# Designing an antibody against a loop of a Synechococcales stress protein

How can an antibody grip a surface with little to hold on to? The site on this Synechococcales stress protein is a loop of mostly small or polar residues, flanked by helices. Such a loop offers backbone hydrogen-bonding groups but little hydrophobic surface, and a binder must compete with water for those groups.

Target sequence: MEPEPLVCHILLICFTEKTSEAKIAEIWSLFEDLPNGCDGIEGIISVQCGSNNSPEGLSKGFTHSVVVMFDSVAARDAYTGTSTQPAAIKHLALKDVFLPAIKDIIVLDFSPGS

Starting antibody Fv: VH: QVQLQESGPGLVAPSQSLSITCTVSGFLLSELAVNWVRQPPGKGLEWLGMIDDGGTTLYNSALKSRLSISKDNSKSQVFLKMNSLHTDDTARYYCARMDRGLFDYWGQGTTVTVSS VL: DIVLTQSPASLSASVGETVTITCRASGNIDYYLAWYQQKQGKSPQLLVYYAKFLADGVPSRFSGSGSGTQYSLKINSLQPDDFGSYYCQHILLPTTFGGGTKLEIK

Each chain is numbered sequentially, without an antibody numbering scheme. All structures and binding outcomes here come from computation, and none has been measured.

The target's loop runs from G81 to A87, with T80, I89, L92, A93 and D96 in the helices. At the start, the heavy chain hydrogen-bonds to T82 and S83, while the light chain covers target P86, L92 and D96. Each variant is compared with the parent, meaning the best design so far.

## 1. Heavy-chain L32→M and light-chain Y49→V

How does this variant bind compared with the parent? It is predicted to bind more tightly, and becomes the new parent. In CDR-H1, L32 rests against target S83, which M32 only grazes. Framework position 49 has no stable contact before or after. Elsewhere, heavy-chain R100 gains contact with target P86, and light-chain F53 with target A93. The benefit may be indirect, and neither mutation can be credited alone.

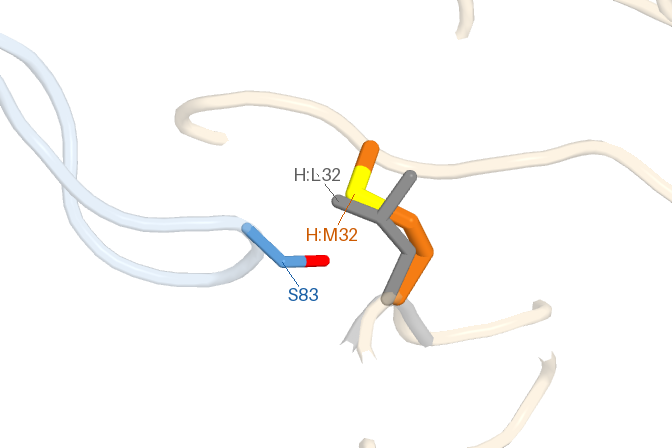
Heavy-chain L32→M beside target S83, with the old side chain gray, the new one orange and target residues blue. In every panel, a dashed line is a polar contact in that particular model; the discussion ignores those that don't recur across predictions.

## 2. Heavy-chain G101→A

How is binding affected by G101→A? Positively, the prediction says, so alanine is carried forward. This CDR-H3 residue keeps its backbone hydrogen bond to target S83 and now packs against P86. The added methyl suits proline's nonpolar ring and may also steady the antibody loop. That apparently outweighs the contacts lost by heavy-chain R100 with P86, and by heavy-chain M50 and light-chain L93 with target T84.

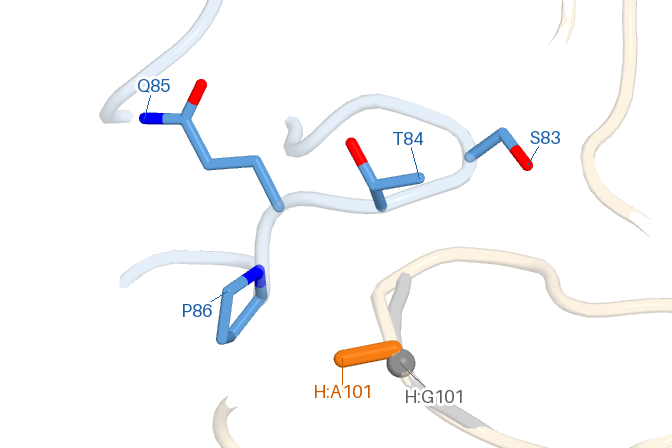
Heavy-chain G101→A with target S83, T84, Q85 and P86.

## 3. Heavy-chain R100→D and light-chain Y31→H

What is the binding outcome of this pair? A large predicted reduction. In CDR-H3, R100 lies against target G81, near the similarly charged K95. Aspartate removes that repulsion and keeps the backbone bonds to T82 and S83, but loses G81. A carboxylate may sit poorly among the loop's carbonyl oxygens. Position 31 in CDR-L1 makes no lasting contact either way, though its contribution cannot be excluded.

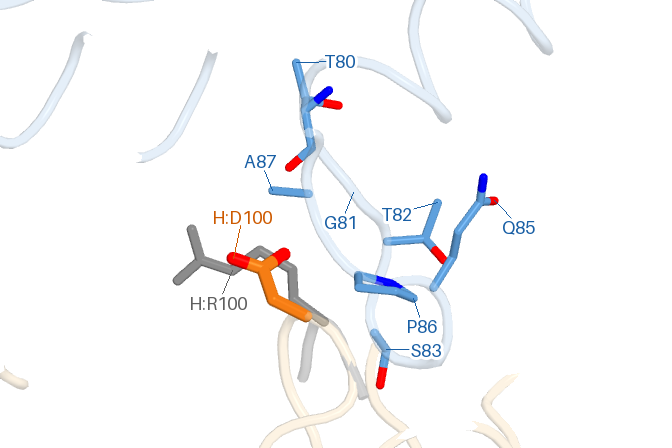
Heavy-chain R100→D beside the target stretch from T80 to A87.

## 4. Heavy-chain D99→S

How does the D99→S variant compare with the parent? It is expected to bind more weakly. Both residues only brush target T82 and S83, so the contacts do not explain the loss. Aspartate may help shape CDR-H3 from within.

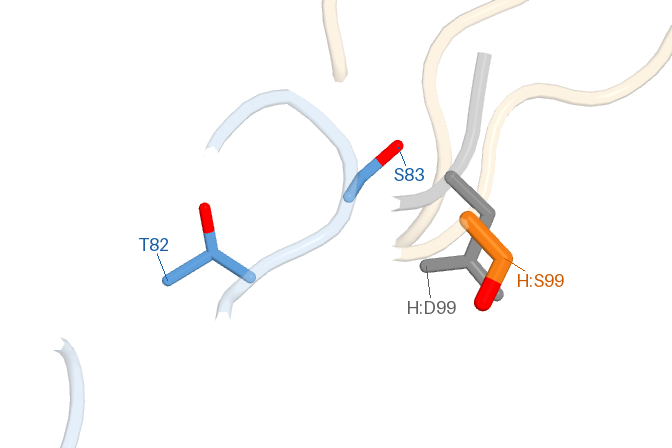
Heavy-chain D99→S near target T82 and S83.

## 5. Light-chain Y31→M and L92→R

What do these mutations do to binding? Very little in the model, and the parent stays. M31 just reaches target I89, where tyrosine has no stable contact. In CDR-L3, arginine gives up leucine's packing on target P86, while heavy-chain M50 regains target T84. Either that leucine contact is dispensable or the small gains offset it.

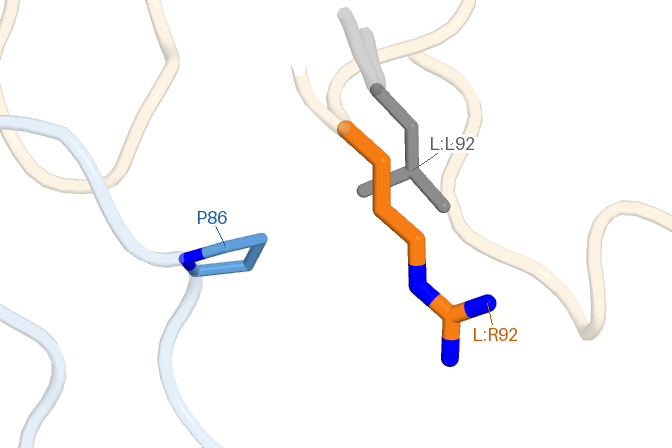
Light-chain L92→R near target P86.

## 6. Heavy-chain A33→L and A101→V

What is the outcome of enlarging both alanines? A steep fall in predicted binding, with no reliable placement of the antibody on the target. In the parent, both A33 in CDR-H1 and A101 hydrogen-bond through their backbones to target S83. Branched side chains may crowd that close approach, though either mutation could be responsible.

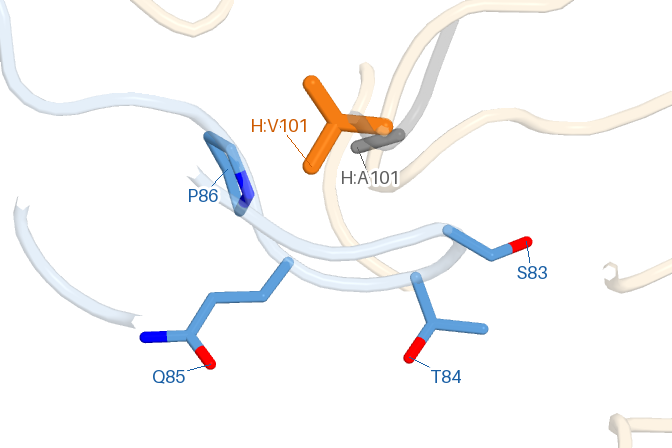
Heavy-chain A101→V, overlaid on the parent's pose, with target S83 through P86.

## 7. Heavy-chain M50→L and light-chain F53→W

How does this variant bind relative to the parent? About equally well by prediction, so it is not kept. In CDR-H2, leucine loses methionine's faint touch on target T84. In CDR-L2, F53 lies across target L92, A93 and D96, whereas tryptophan meets I89. One hydrophobic contact on the helix may be substituting for another.

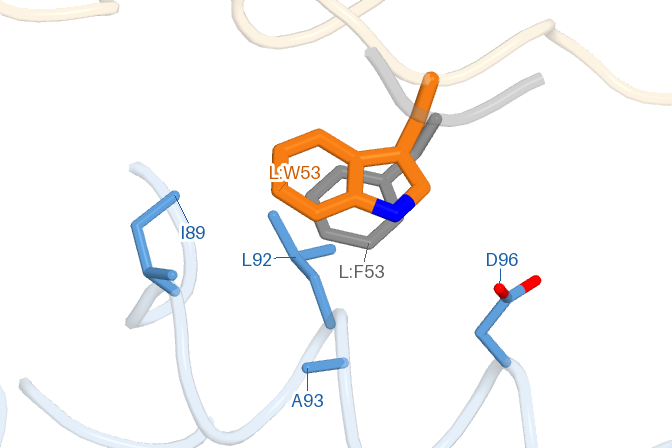
Light-chain F53→W with target I89, L92, A93 and D96.

## 8. Heavy-chain R100→I

How does R100→I affect binding? Very negatively in the model, which no longer settles on a trustworthy complex. Arginine's contact with target G81 and its backbone bonds to T82 and S83 lie in a polar setting. Isoleucine branches next to the backbone and has no polar group, so it may disturb that pairing while offering nothing to the loop's carbonyls.

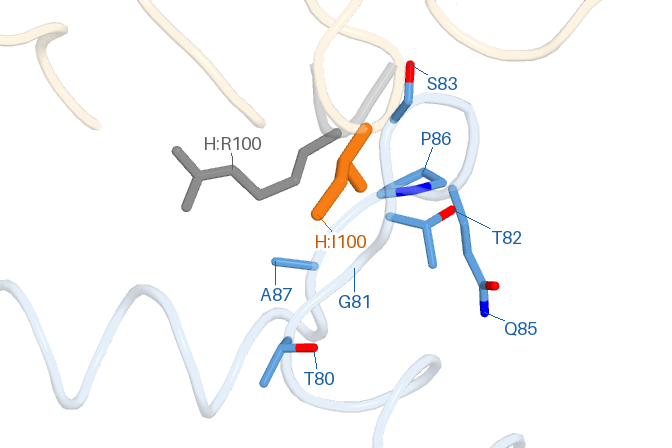
Heavy-chain R100→I, overlaid on the parent's pose, beside the target stretch from T80 to A87.

## 9. Heavy-chain A33→L and M50→S

What comes of this combination? A large reduction in predicted binding, and an uncertain docking position. In the parent, A33 bonds to target S83, while M50 hardly reaches T84. A33→L also appears in variant 6, which makes crowding near S83 the likelier cause, although it is not tested alone.

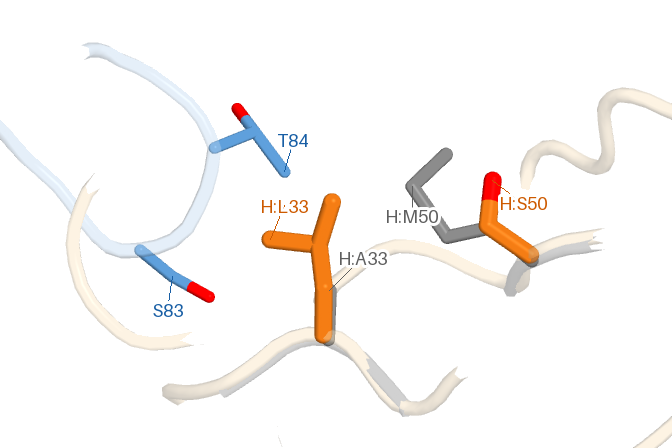
Heavy-chain A33→L and M50→S, overlaid on the parent's pose, with target S83 and T84.

## 10. Heavy-chain A101→E and light-chain Y31→M

How does this variant bind beside the parent? Far more weakly, according to the model, which cannot place it with confidence. Y31→M is tolerated in variant 5, so suspicion falls on the glutamate. It would push a larger, charged group into the spot where alanine bonds to target S83 and meets the nonpolar P86.

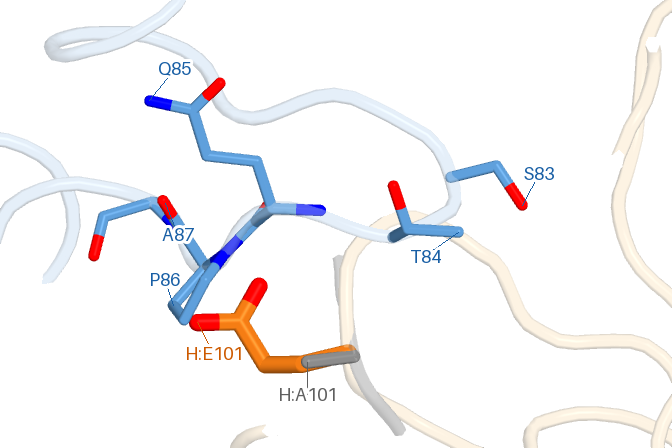
Heavy-chain A101→E, overlaid on the parent's pose, with target S83 through A87.

## 11. Light-chain F53→Y

Is binding affected by F53→Y? Not appreciably in the prediction, and phenylalanine stays. Tyrosine holds on to target L92 but loses A93 and D96, which suggests that those two contacts contribute little.

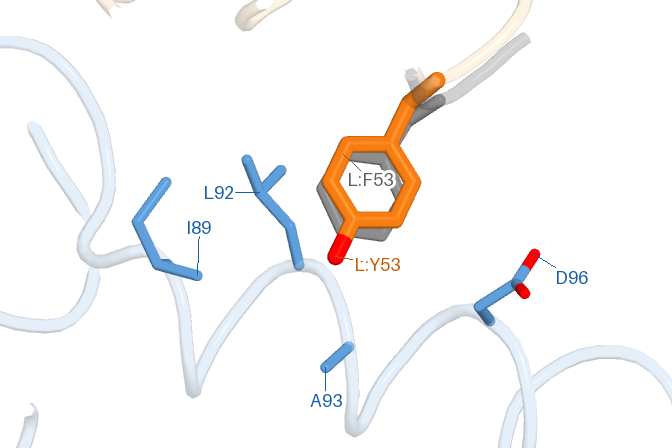
Light-chain F53→Y with target I89, L92, A93 and D96.

## 12. Heavy-chain R100→K and F103→M

What is the binding outcome here? A predicted reduction. Lysine preserves the positive charge and the backbone bonds to target T82 and S83, but not the packing on G81, so charge alone seems insufficient. Position 103 in CDR-H3 has no stable target contact with either residue, but could alter the loop's support.

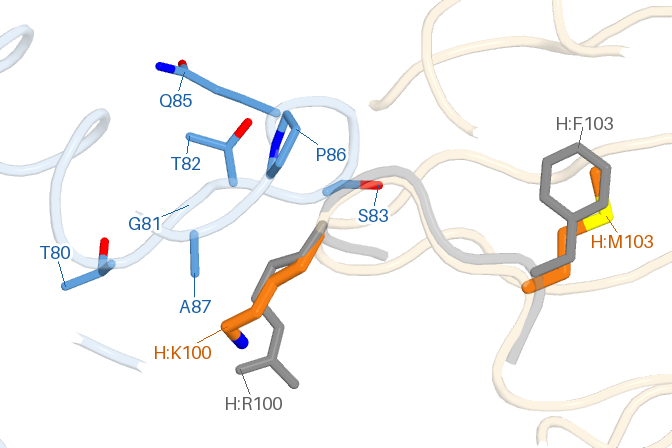
Heavy-chain R100→K and F103→M, shown with the target stretch from T80 to A87.

## 13. Light-chain Y31→V and F53→L

How does this variant compare with the parent? It is modelled as binding about the same, and is set aside. V31 gains packing on target I89, while L53 keeps only target L92 of phenylalanine's partners. An aromatic ring at position 53 appears optional, at least in this pairing.

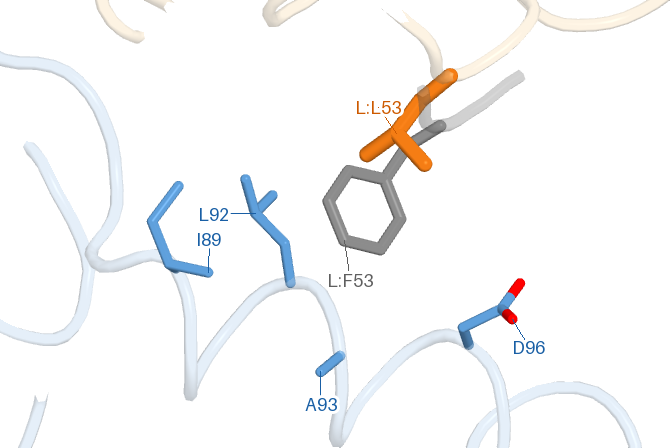
Light-chain F53→L with target I89, L92, A93 and D96.

## 14. Heavy-chain R100→Y and light-chain F53→V

How is binding affected by these two? Predicted binding drops sharply. Tyrosine retains target G81 and the backbone bonds to T82 and S83, but the short valine loses hold of the helix. Heavy-chain M50 and A101 gain contacts with target T84 and Q85, respectively, without rescuing the variant. The lost helix packing, a bulky ring by the loop, or both could be responsible.

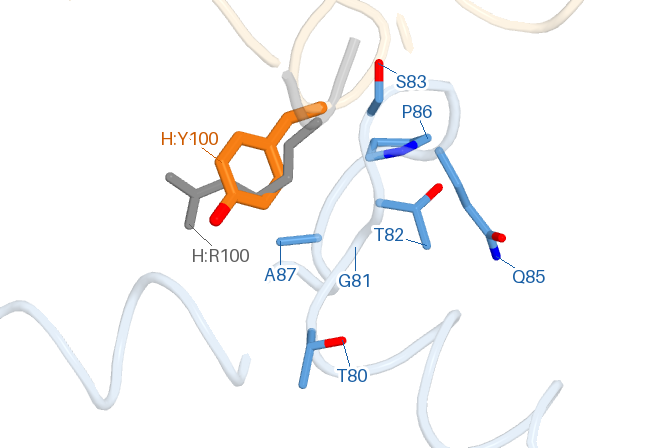
Heavy-chain R100→Y beside the target stretch from T80 to A87.

## 15. Heavy-chain M32→L and R100→N

What is the result of this pair? No meaningful shift in predicted binding, so the parent stands. Restored L32 packs against target S83 again. Asparagine loses G81 but avoids the like charge near target K95, keeps the backbone pairing and adds hydrogen bonds to the backbone of T80 and T82. Its neutral amide seems to suit the loop, though the two mutations' effects cannot be separated.

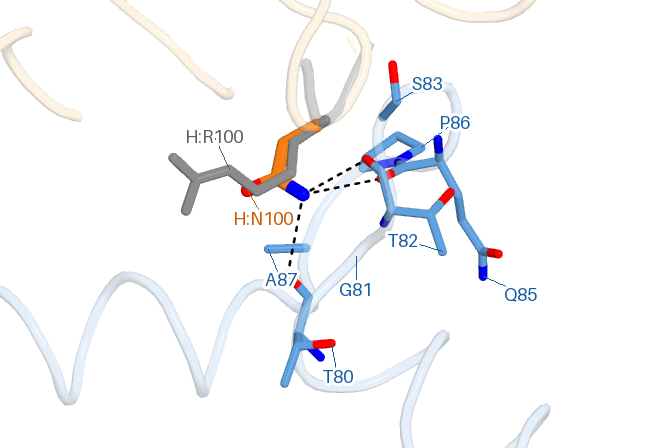
Heavy-chain R100→N beside the target stretch from T80 to A87.

## 16. Light-chain Y32→R and F53→Y

How does this variant bind against the parent's standard? Much the same in the model, and it is not adopted. In CDR-L1, arginine loses tyrosine's packing on target P86. Y53 this time keeps target L92, A93 and D96, and heavy-chain M50 picks up T84. Other residues around P86 may be enough to hold it.

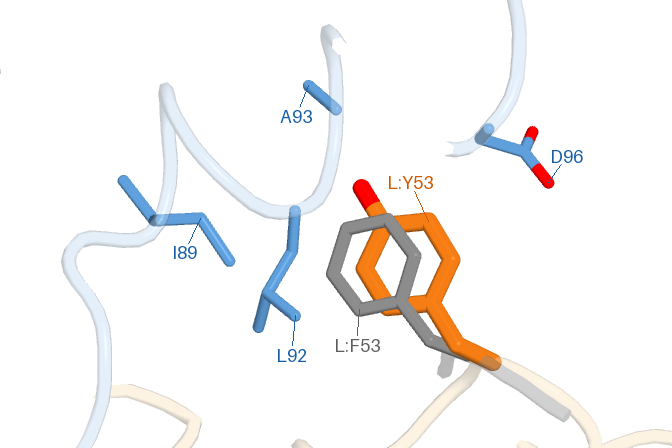
Light-chain F53→Y with target I89, L92, A93 and D96.

## 17. Heavy-chain R100→N and light-chain Y50→S

What happens to binding with these mutations? It is predicted to improve, and both are carried forward. N100 keeps the backbone pairing, trades arginine's G81 contact for hydrogen bonds to the backbone of target T80, T82 and Q85, and removes the charge near K95.

In CDR-L2, Y50 packs on target P86 and L92 and bonds to the backbone of A87, whereas serine merely skims I89 and L92. Light-chain V49 now reaches target L92, and heavy-chain M50 packs on T84. Removing the ring may let the antibody settle differently, but since R100→N brings no net gain in variant 15, the credit stays with the pair.

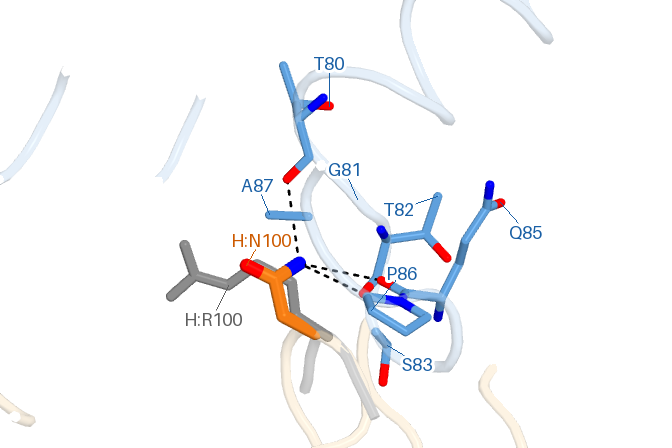
Heavy-chain R100→N with target residues including T80, T82, S83 and Q85.

## 18. Heavy-chain N100→D and A101→L

What is the binding outcome of these changes? A large predicted reduction, with no dependable bound structure. Aspartate cannot donate the hydrogen bonds that asparagine's amide can, and leucine may be too large beside target S83 and P86. Both explanations fit earlier variants, but neither is isolated.

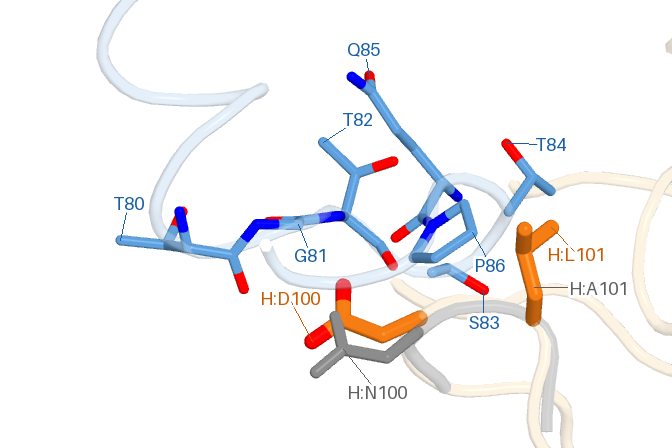
Heavy-chain N100→D and A101→L, overlaid on the parent's pose, with target T80 through P86.

## What does this target want from a binder?

The best design is variant 17, carrying heavy-chain L32→M, R100→N and G101→A with light-chain Y49→V and Y50→S. It is predicted to bind far better than the start, with a confidently modelled interface.

Final sequence: VH: QVQLQESGPGLVAPSQSLSITCTVSGFLLSEMAVNWVRQPPGKGLEWLGMIDDGGTTLYNSALKSRLSISKDNSKSQVFLKMNSLHTDDTARYYCARMDNALFDYWGQGTTVTVSS VL: DIVLTQSPASLSASVGETVTITCRASGNIDYYLAWYQQKQGKSPQLLVVSAKFLADGVPSRFSGSGSGTQYSLKINSLQPDDFGSYYCQHILLPTTFGGGTKLEIK

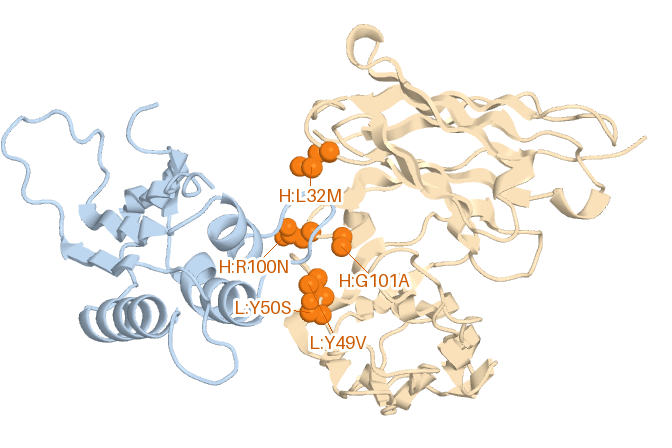
The final complex, with the target pale blue, the antibody pale orange and side chains that differ from the start as orange spheres.

The predictions favor a close backbone fit to the target's loop, with heavy-chain A33, M98, N100 and A101 all hydrogen-bonding to S83. Heavy-chain position 101 does best with alanine against target P86, the only gain traced to a single mutation. Position 33 appears to need a small residue too, and D99 is worth keeping. Position 100 suits a hydrogen-bond donor such as arginine or asparagine, with asparagine doing best alongside light-chain S50, though lysine is a doubtful substitute.

Around this core, the predictions favor nonpolar packing: heavy-chain M50 and M98 on target T84, light-chain Y32, I91 and L92 on target P86, and light-chain V49 and F53 on target L92. This rim is more forgiving, and light-chain position 53 tolerates aromatic residues or leucine.

The clearest thing to avoid is isoleucine at heavy-chain position 100. Aspartate or tyrosine there, leucine at heavy-chain 33, anything larger than alanine at heavy-chain 101 and valine at light-chain 53 also accompany large predicted losses, though always together with a second mutation.